Q: The target is a YdhG-like domain-containing protein from Enterovibrio, with this sequence: MRTDVEEKLNSFPTQVRNALFSITSEIEKVAEKIGKNVDTSLKWGQPSFVVKGGTAVRLDWDAANPDYVIILFHCQTQLIETFREVMPEAFIYKGKRAIWLPINQPVPNEYLNTCIEVAFTYKSRKGLFLLGL

The starting minibinder is: NNFGGLSPEDKENMRLYLEAKALMSIMSGEEAYKILKKKLRAKGLTDDEIYEKLDKVLEMMDQ

Modelled complex:
């Protein structure tokens, strides 16, 4: 993980930081499973994670919504639309690009891993019905 | 005219992009984002609409 991304993740309040690091752990597990290296960066100060052949997974938190971390996907990928159709009860989906994840509840890692894997294999799934889900 | 001028939405995206570039000439991308987000909230955009607009600007800045 790039030093500035790690510093950004460590800058959040403790409960938020713990939730974000739990998500980054799942990101690394999925990348390893599919045999790819994660490129990390900051976009708008938001930790961004991408692999070759995929689309970025970005993480955010804003004090205006303190009880949620936000997972962002590019809206043109139709990821959120697909996840809302296939796994409507897994997450709180907002707009065309966001999962809003409560930080005071267990993360549904199995569903989260599916979302990350679809994002990281996006180029091979683009154009498939429901992205091959 | 298939090569006509920018739509109202494209003009707004370009204006926001230029504003972002100006801010980033003197501050970090994170600081610029906070300023732009506050401005868009003051105009009445929801957080979802703000993510949409500023992610579009980010896309324009990447190349």
């Amino acid at each position: 993980m790039r030093t500035d991304v790690e510093e950004k993740l460590n800058s959040f309040p403790t409960q938020v930081r713990n939730a974000l690091f739990s998500i980054t752990s799942e990101i690394e597990k999925v990348a390893e499973k599919i045999g790819k290296n994660v490129d990390t960066s900051l976009k708008w100060g938001q930790p961004s994670f991408v692999v070759k052949g995929g689309t970025a997974v970005r993480l955010d938190w804003d004090a205006a919504n303190p009880d949620y971390v936000i997972i962002l996907f590019h809206c043109q990928t139709q990821l959120i639309e697909t996840f809302r159709e296939v796994m409507p009860e897994a997450f709180i989906y907002k707009g065309k690009r966001a999962i809003w994840l409560p930080i005071n509840q267990p993360v549904p890692n199995e569903y989260l891993n599916t979302c990350i894997e679809v994002a990281f294999t996006y180029k091979s799934r683009k154009g498939l019905f429901l992205l091959g889900l | 005219n298939n090569f006509g001028g920018l739509s109202p939405e494209d003009k707004e995206n370009m204006r926001l992009y230029l504003e972002a570039k100006a801010l980033m000439s003197i501050m970090s991308g994170e600081e610029a984002y906070k300023i732009l987000k506050k401005k868009l909230r003051a105009k009445g955009l929801t957080d979802d609409e703000i993510y949409e607009k500023l992610d579009k600007v980010l896309e324009m800045m990447d190349q």

A: All structures and effects here are computed predictions, judged at the binding interface, rather than measurements.

Q: What does Y33K+R41K+L54K do? In the binder, Y33 touches target W44 and Q46, R41 pairs with target D62, and L54's backbone hydrogen-bonds to W44.

A: Predicted binding is far weaker, and the mutant has no reliable placement. Lysines may suit the surroundings of W44 poorly, but no single mutation can be blamed.

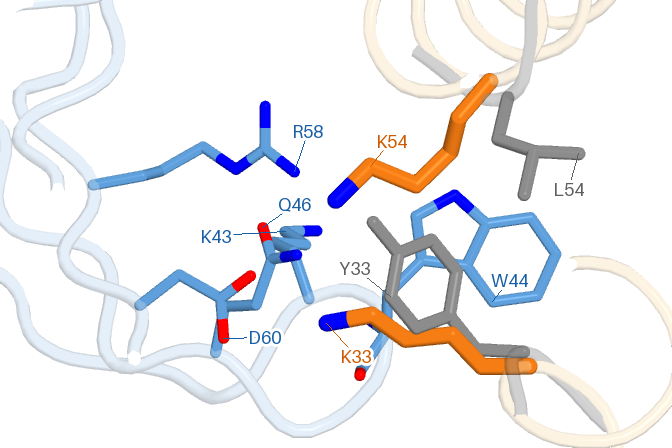
Y33K+L54K overlaid on the earlier pose near target W44 and Q46, with old side chains gray, new ones orange and target residues blue. Each close-up shows one of several predicted models, with close polar atoms joined by dashes; some don't hold up in repeat predictions, and the text doesn't count them.

Q: What about Y51W? Binder Y51, in helix 3, hydrogen-bonds to target D60 and rests against I70, L72 and R97.

A: It is computed to be unfavorable, leaving the pose uncertain. Tryptophan lacks tyrosine's hydroxyl and may be too bulky against these target strands.

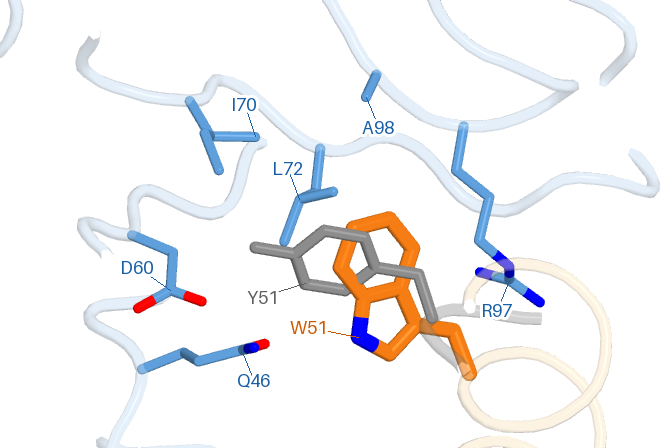
Y51W beside target D60, I70, L72 and R97.

Q: And L54G, where the binder's backbone bonds to target W44?

A: Computed binding goes up, making this the working design. The backbone bond survives, and binder D48 trades its contact with target K94 for a hydrogen bond to K96's backbone, though binder Y33 loses target Q46. Removing the side chain may let the helix settle differently.

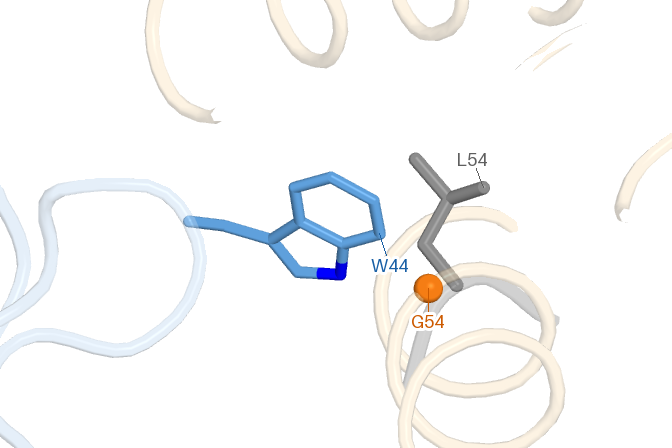
L54G next to target W44.

Q: How does Y33I+D47S+L58Q fare? Binder Y33 and L58 lie against target W44, while D47 contacts target N65 and W100.

A: It is inferior by the score. I33 still touches W44 and Q58 bonds to its backbone, but S47 has no stable partner, and binder M24 loses W44. Poorer nonpolar cover of the tryptophan is one possible cause.

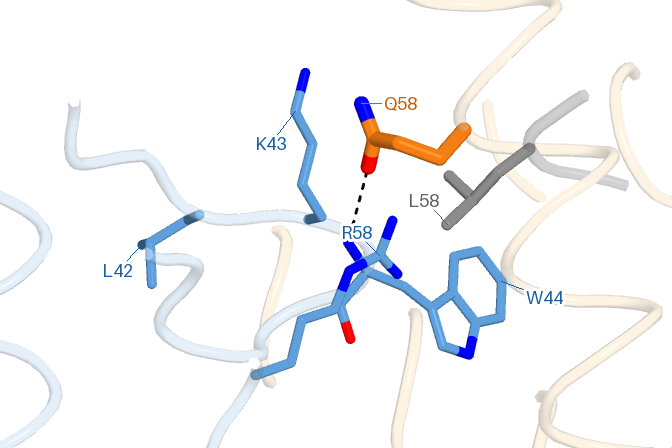
L58Q near target K43 and W44.

Q: Binder G29, in helix 2, only grazes target W44. What happens with G29Q?

A: It is predicted to boost binding and joins the working design. Q29 lies against W44 and hydrogen-bonds to its backbone. Glutamine's reach and amide probably outweigh contacts lost elsewhere, including binder D47's bond to target N65.

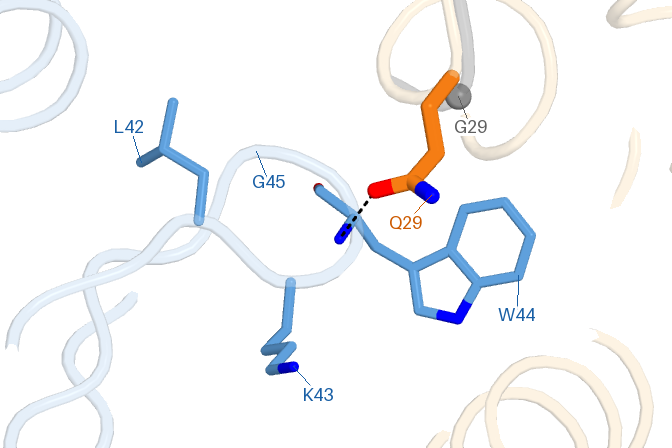
G29Q with target K43, W44 and G45.

Q: What if Q29K replaces that glutamine, with its packing and hydrogen bond at target W44?

A: Computed binding goes down sharply. K29 keeps the packing but not the hydrogen bond, and binder E52 loses its salt bridge to target R97. A positive charge seems a poor substitute for the neutral amide here.

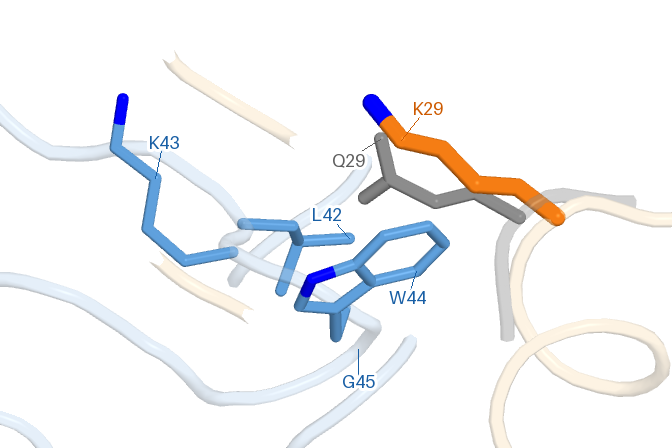
Q29K with target K43, W44 and G45.

Q: Binder E30 forms a salt bridge with target K8 and touches G45. What does E30N do?

A: Predicted binding is weaker. N30 only brushes K8, W44 and G45, probably because it is shorter and has no charge to attract the lysine.

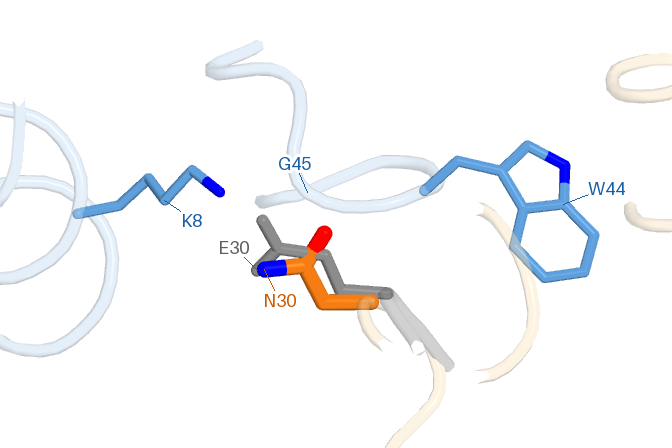
E30N near target K8, W44 and G45.

Q: And Y51W+L58N? Binder Y51 contacts target D60, L72 and R97, and L58 sits against target K43 and W44.

A: The pair is computed to be highly unfavorable, with no dependable pose. Y51W was already unfavorable in the starting design, and losing leucine's nonpolar surface may add to the cost.

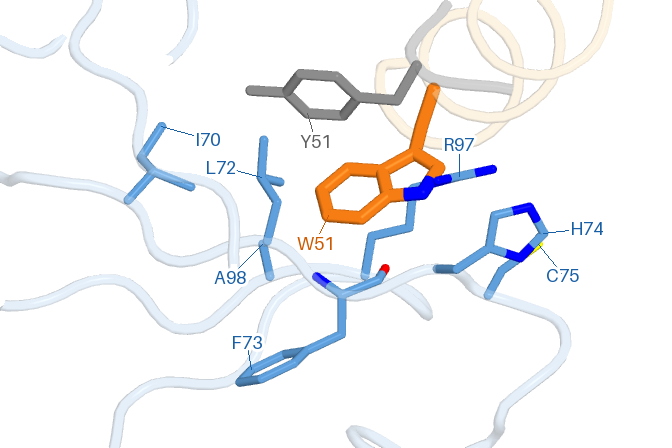
Y51W overlaid on the earlier pose near target I70, L72 and R97.

Q: Binder Y33 leans on target W44. How does Y33L compare?

A: It is predicted to diminish binding greatly, and the binder's position becomes uncertain. Leucine is hydrophobic too, so the broad aromatic ring may be what matters beside the tryptophan.

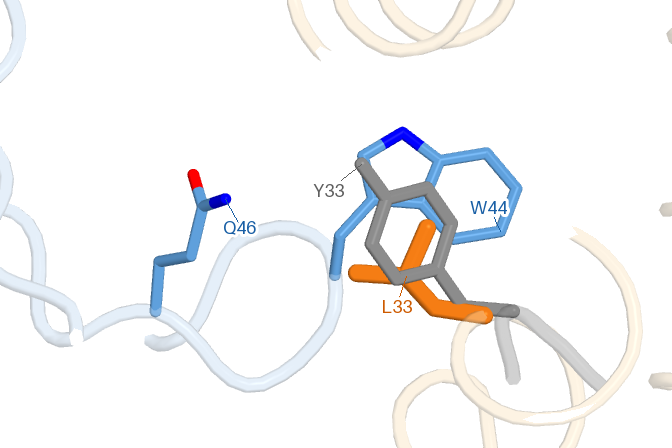
Y33L beside target W44 and Q46.

Q: What about D47P+E52D+D62E in helix 3? Binder E52 pairs with target R97, while binder D47 and D62 now lack steady contacts.

A: This mutant is superior by the score and becomes the working design. D52 keeps the salt bridge, E62 makes one with target K43, and binder Y51 gains a backbone hydrogen bond to R97. P47 has no stable partner but may steady the start of the helix. Their separate contributions are unknown.

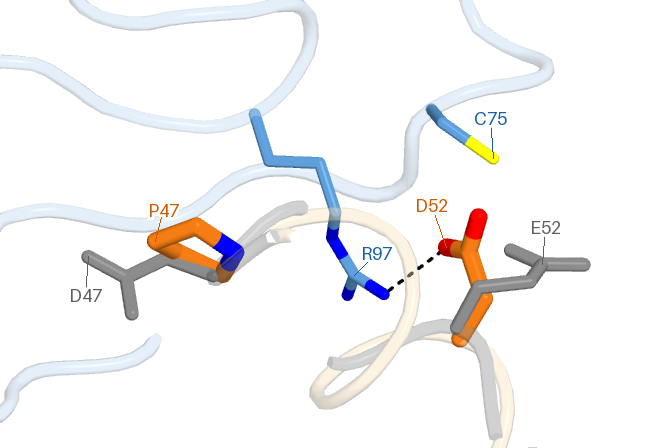
D47P+E52D with target C75 and R97.

Q: What does Y33L+K37R give? Binder Y33 touches target W44, and K37 forms a salt bridge with target D62.

A: Predicted binding is much weaker, with no trustworthy placement. Arginine preserves the charge, and Y33L alone behaved similarly, so the lost ring is the likelier cause.

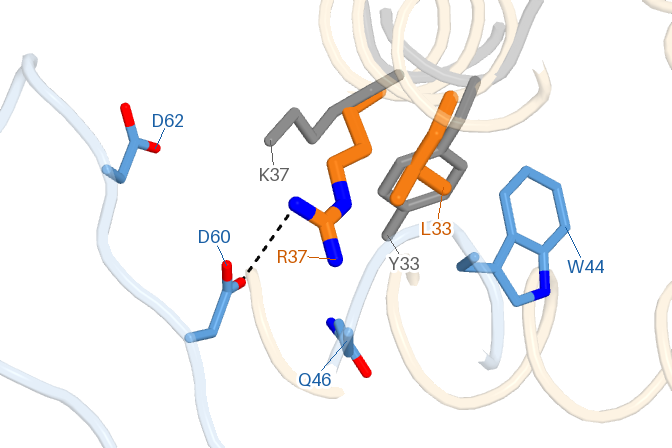
Y33L+K37R near target W44, Q46, D60 and D62.

Q: Binder D48 touches target G95 and R97 and bonds to K96's backbone. What happens with D48G?

A: Computed binding goes down steeply. G48 makes no lasting contact, and binder Y51 loses its backbone bond to R97. The aspartate appears to anchor helix 3 to this target loop.

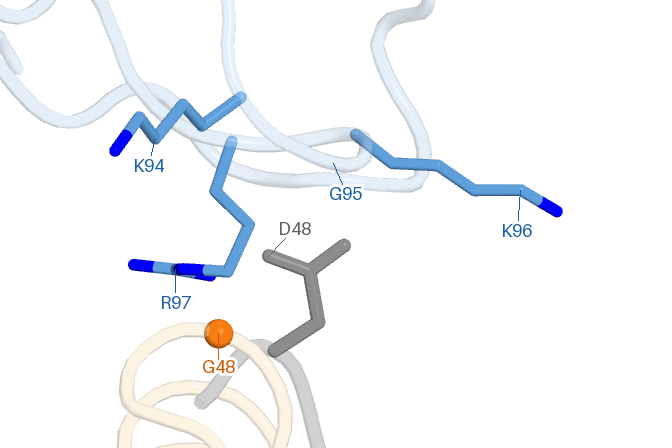
D48G beside target K94, G95, K96 and R97.

Q: And E30P, at the binder glutamate that meets target K8 and G45?

A: It is far inferior by the score, and no clear pose emerges. Proline cannot form the salt bridge and may also distort the backbone beside binder Q29.

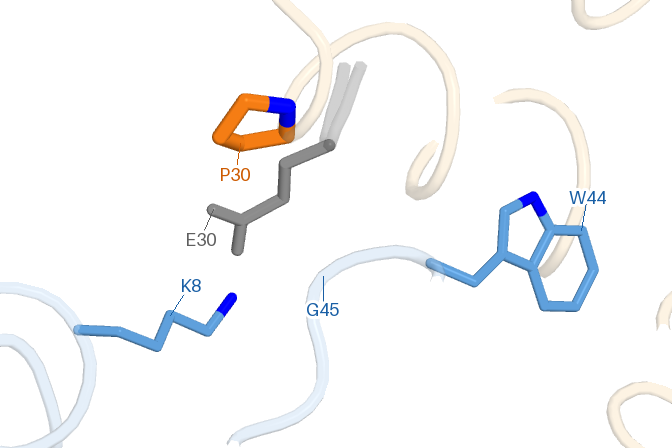
E30P near target K8, W44 and G45.

Q: Binder E59 has no steady target contact in the working design. Does E59I matter?

A: It is predicted to diminish binding. I59 has no stable partner either. Binder M61 gains contact with target W44, while binder Y51 loses its backbone bond to target R97. The contacts offer no clear explanation.

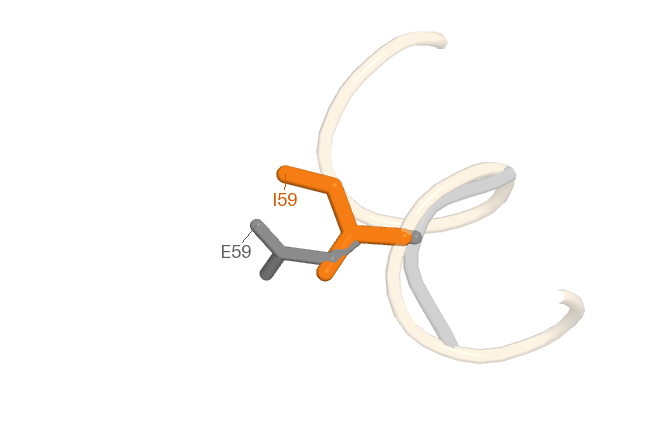
E59I, with no target residue close enough to draw.

Q: How about D52N+E62Q? Binder D52 and E62 form salt bridges with target R97 and K43, respectively.

A: Predicted binding is stronger, and both mutations enter the working design. N52 hydrogen-bonds to R97, while Q62 only skims K43. These salt bridges seem dispensable, though the contacts do not explain the gain.

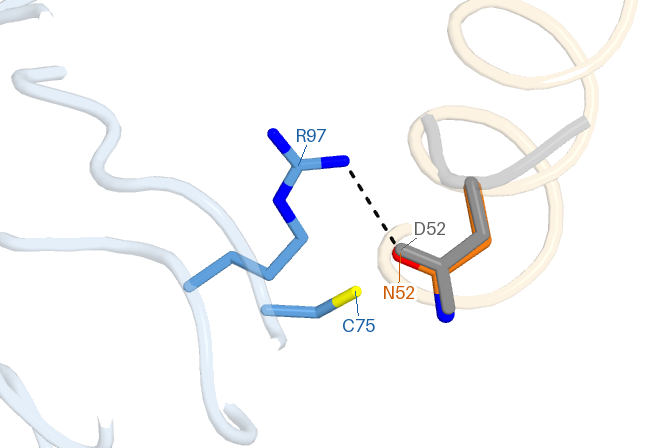
D52N with target C75 and R97.

Q: What does Q29G+D48E+N52D do? Binder Q29 bonds to target W44, D48 to target K96, and N52 to target R97.

A: It is computed to be strongly unfavorable. G29 hardly reaches W44, E48 touches target K94 and G95 without the K96 bond, and D52 forms a salt bridge with R97. Losing the bonds to the target's backbone probably matters, although the effects cannot be separated.

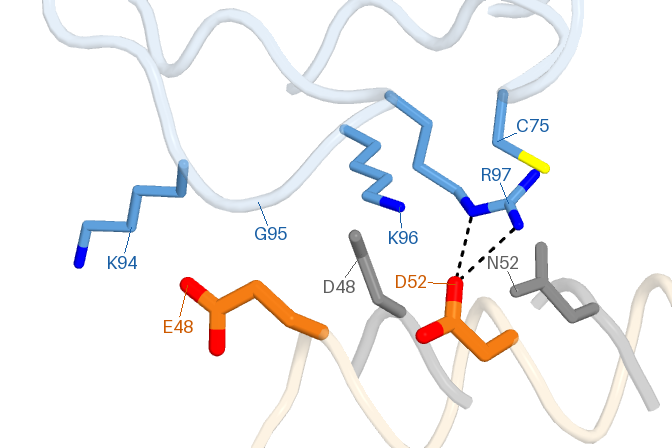
D48E+N52D near target K94, G95, K96 and R97.

Q: Binder R41 pairs with target D62. What about R41F?

A: Computed binding is about the same, so the working design keeps R41. F41 makes no steady contact, suggesting that this salt bridge adds little, perhaps because binder K37 also pairs with target D62.

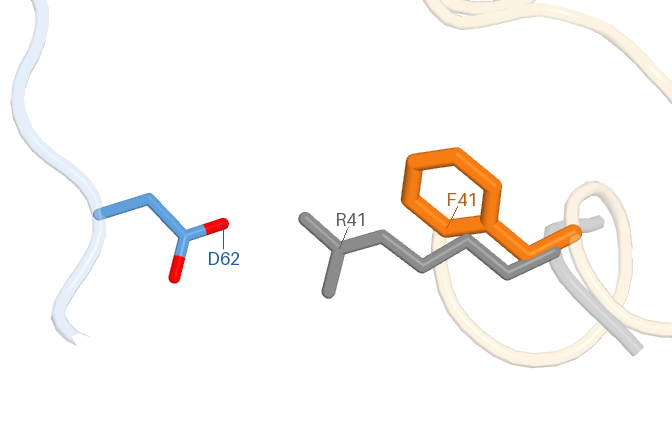
R41F near target D62.

Q: Which design comes out best overall?

A: The one carrying G29Q+D47P+E52N+L54G+D62Q relative to the start. Its predicted binding is far stronger, and its interface is modelled with confidence.

Its sequence is: NNFGGLSPEDKENMRLYLEAKALMSIMSQEEAYKILKKKLRAKGLTPDEIYNKGDKVLEMMQQ

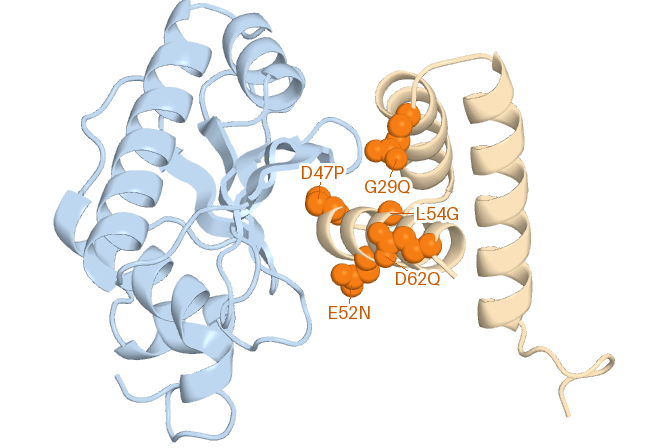
The whole final complex, with the target pale blue, the binder pale orange and side chains that differ from the start as orange spheres.

Q: What does this target want from a binder?

A: The predictions favor surrounding target W44 with binder M24, Q29, Y33, V57 and L58. That means an aromatic ring at 33, a neutral amide at 29 that reaches the target's backbone, and nonpolar side chains nearby. At 54, where the binder's backbone makes the bond, glycine is preferred to leucine.

Around that core, they favor binder Y51 against target D60, L72 and R97, aspartate at binder 48 for the target's K96 loop, and glutamate at binder 30 for target K8. Binder D55 pairs with target R58 and R97, and binder K37 with target D62, though neither is tested alone. Neutral amides suffice at binder 52 and 62.

The predictions argue against leucine at binder 33, tryptophan at 51, lysine at 29, isoleucine at 59, and removing the acidic side chain at 30 or 48.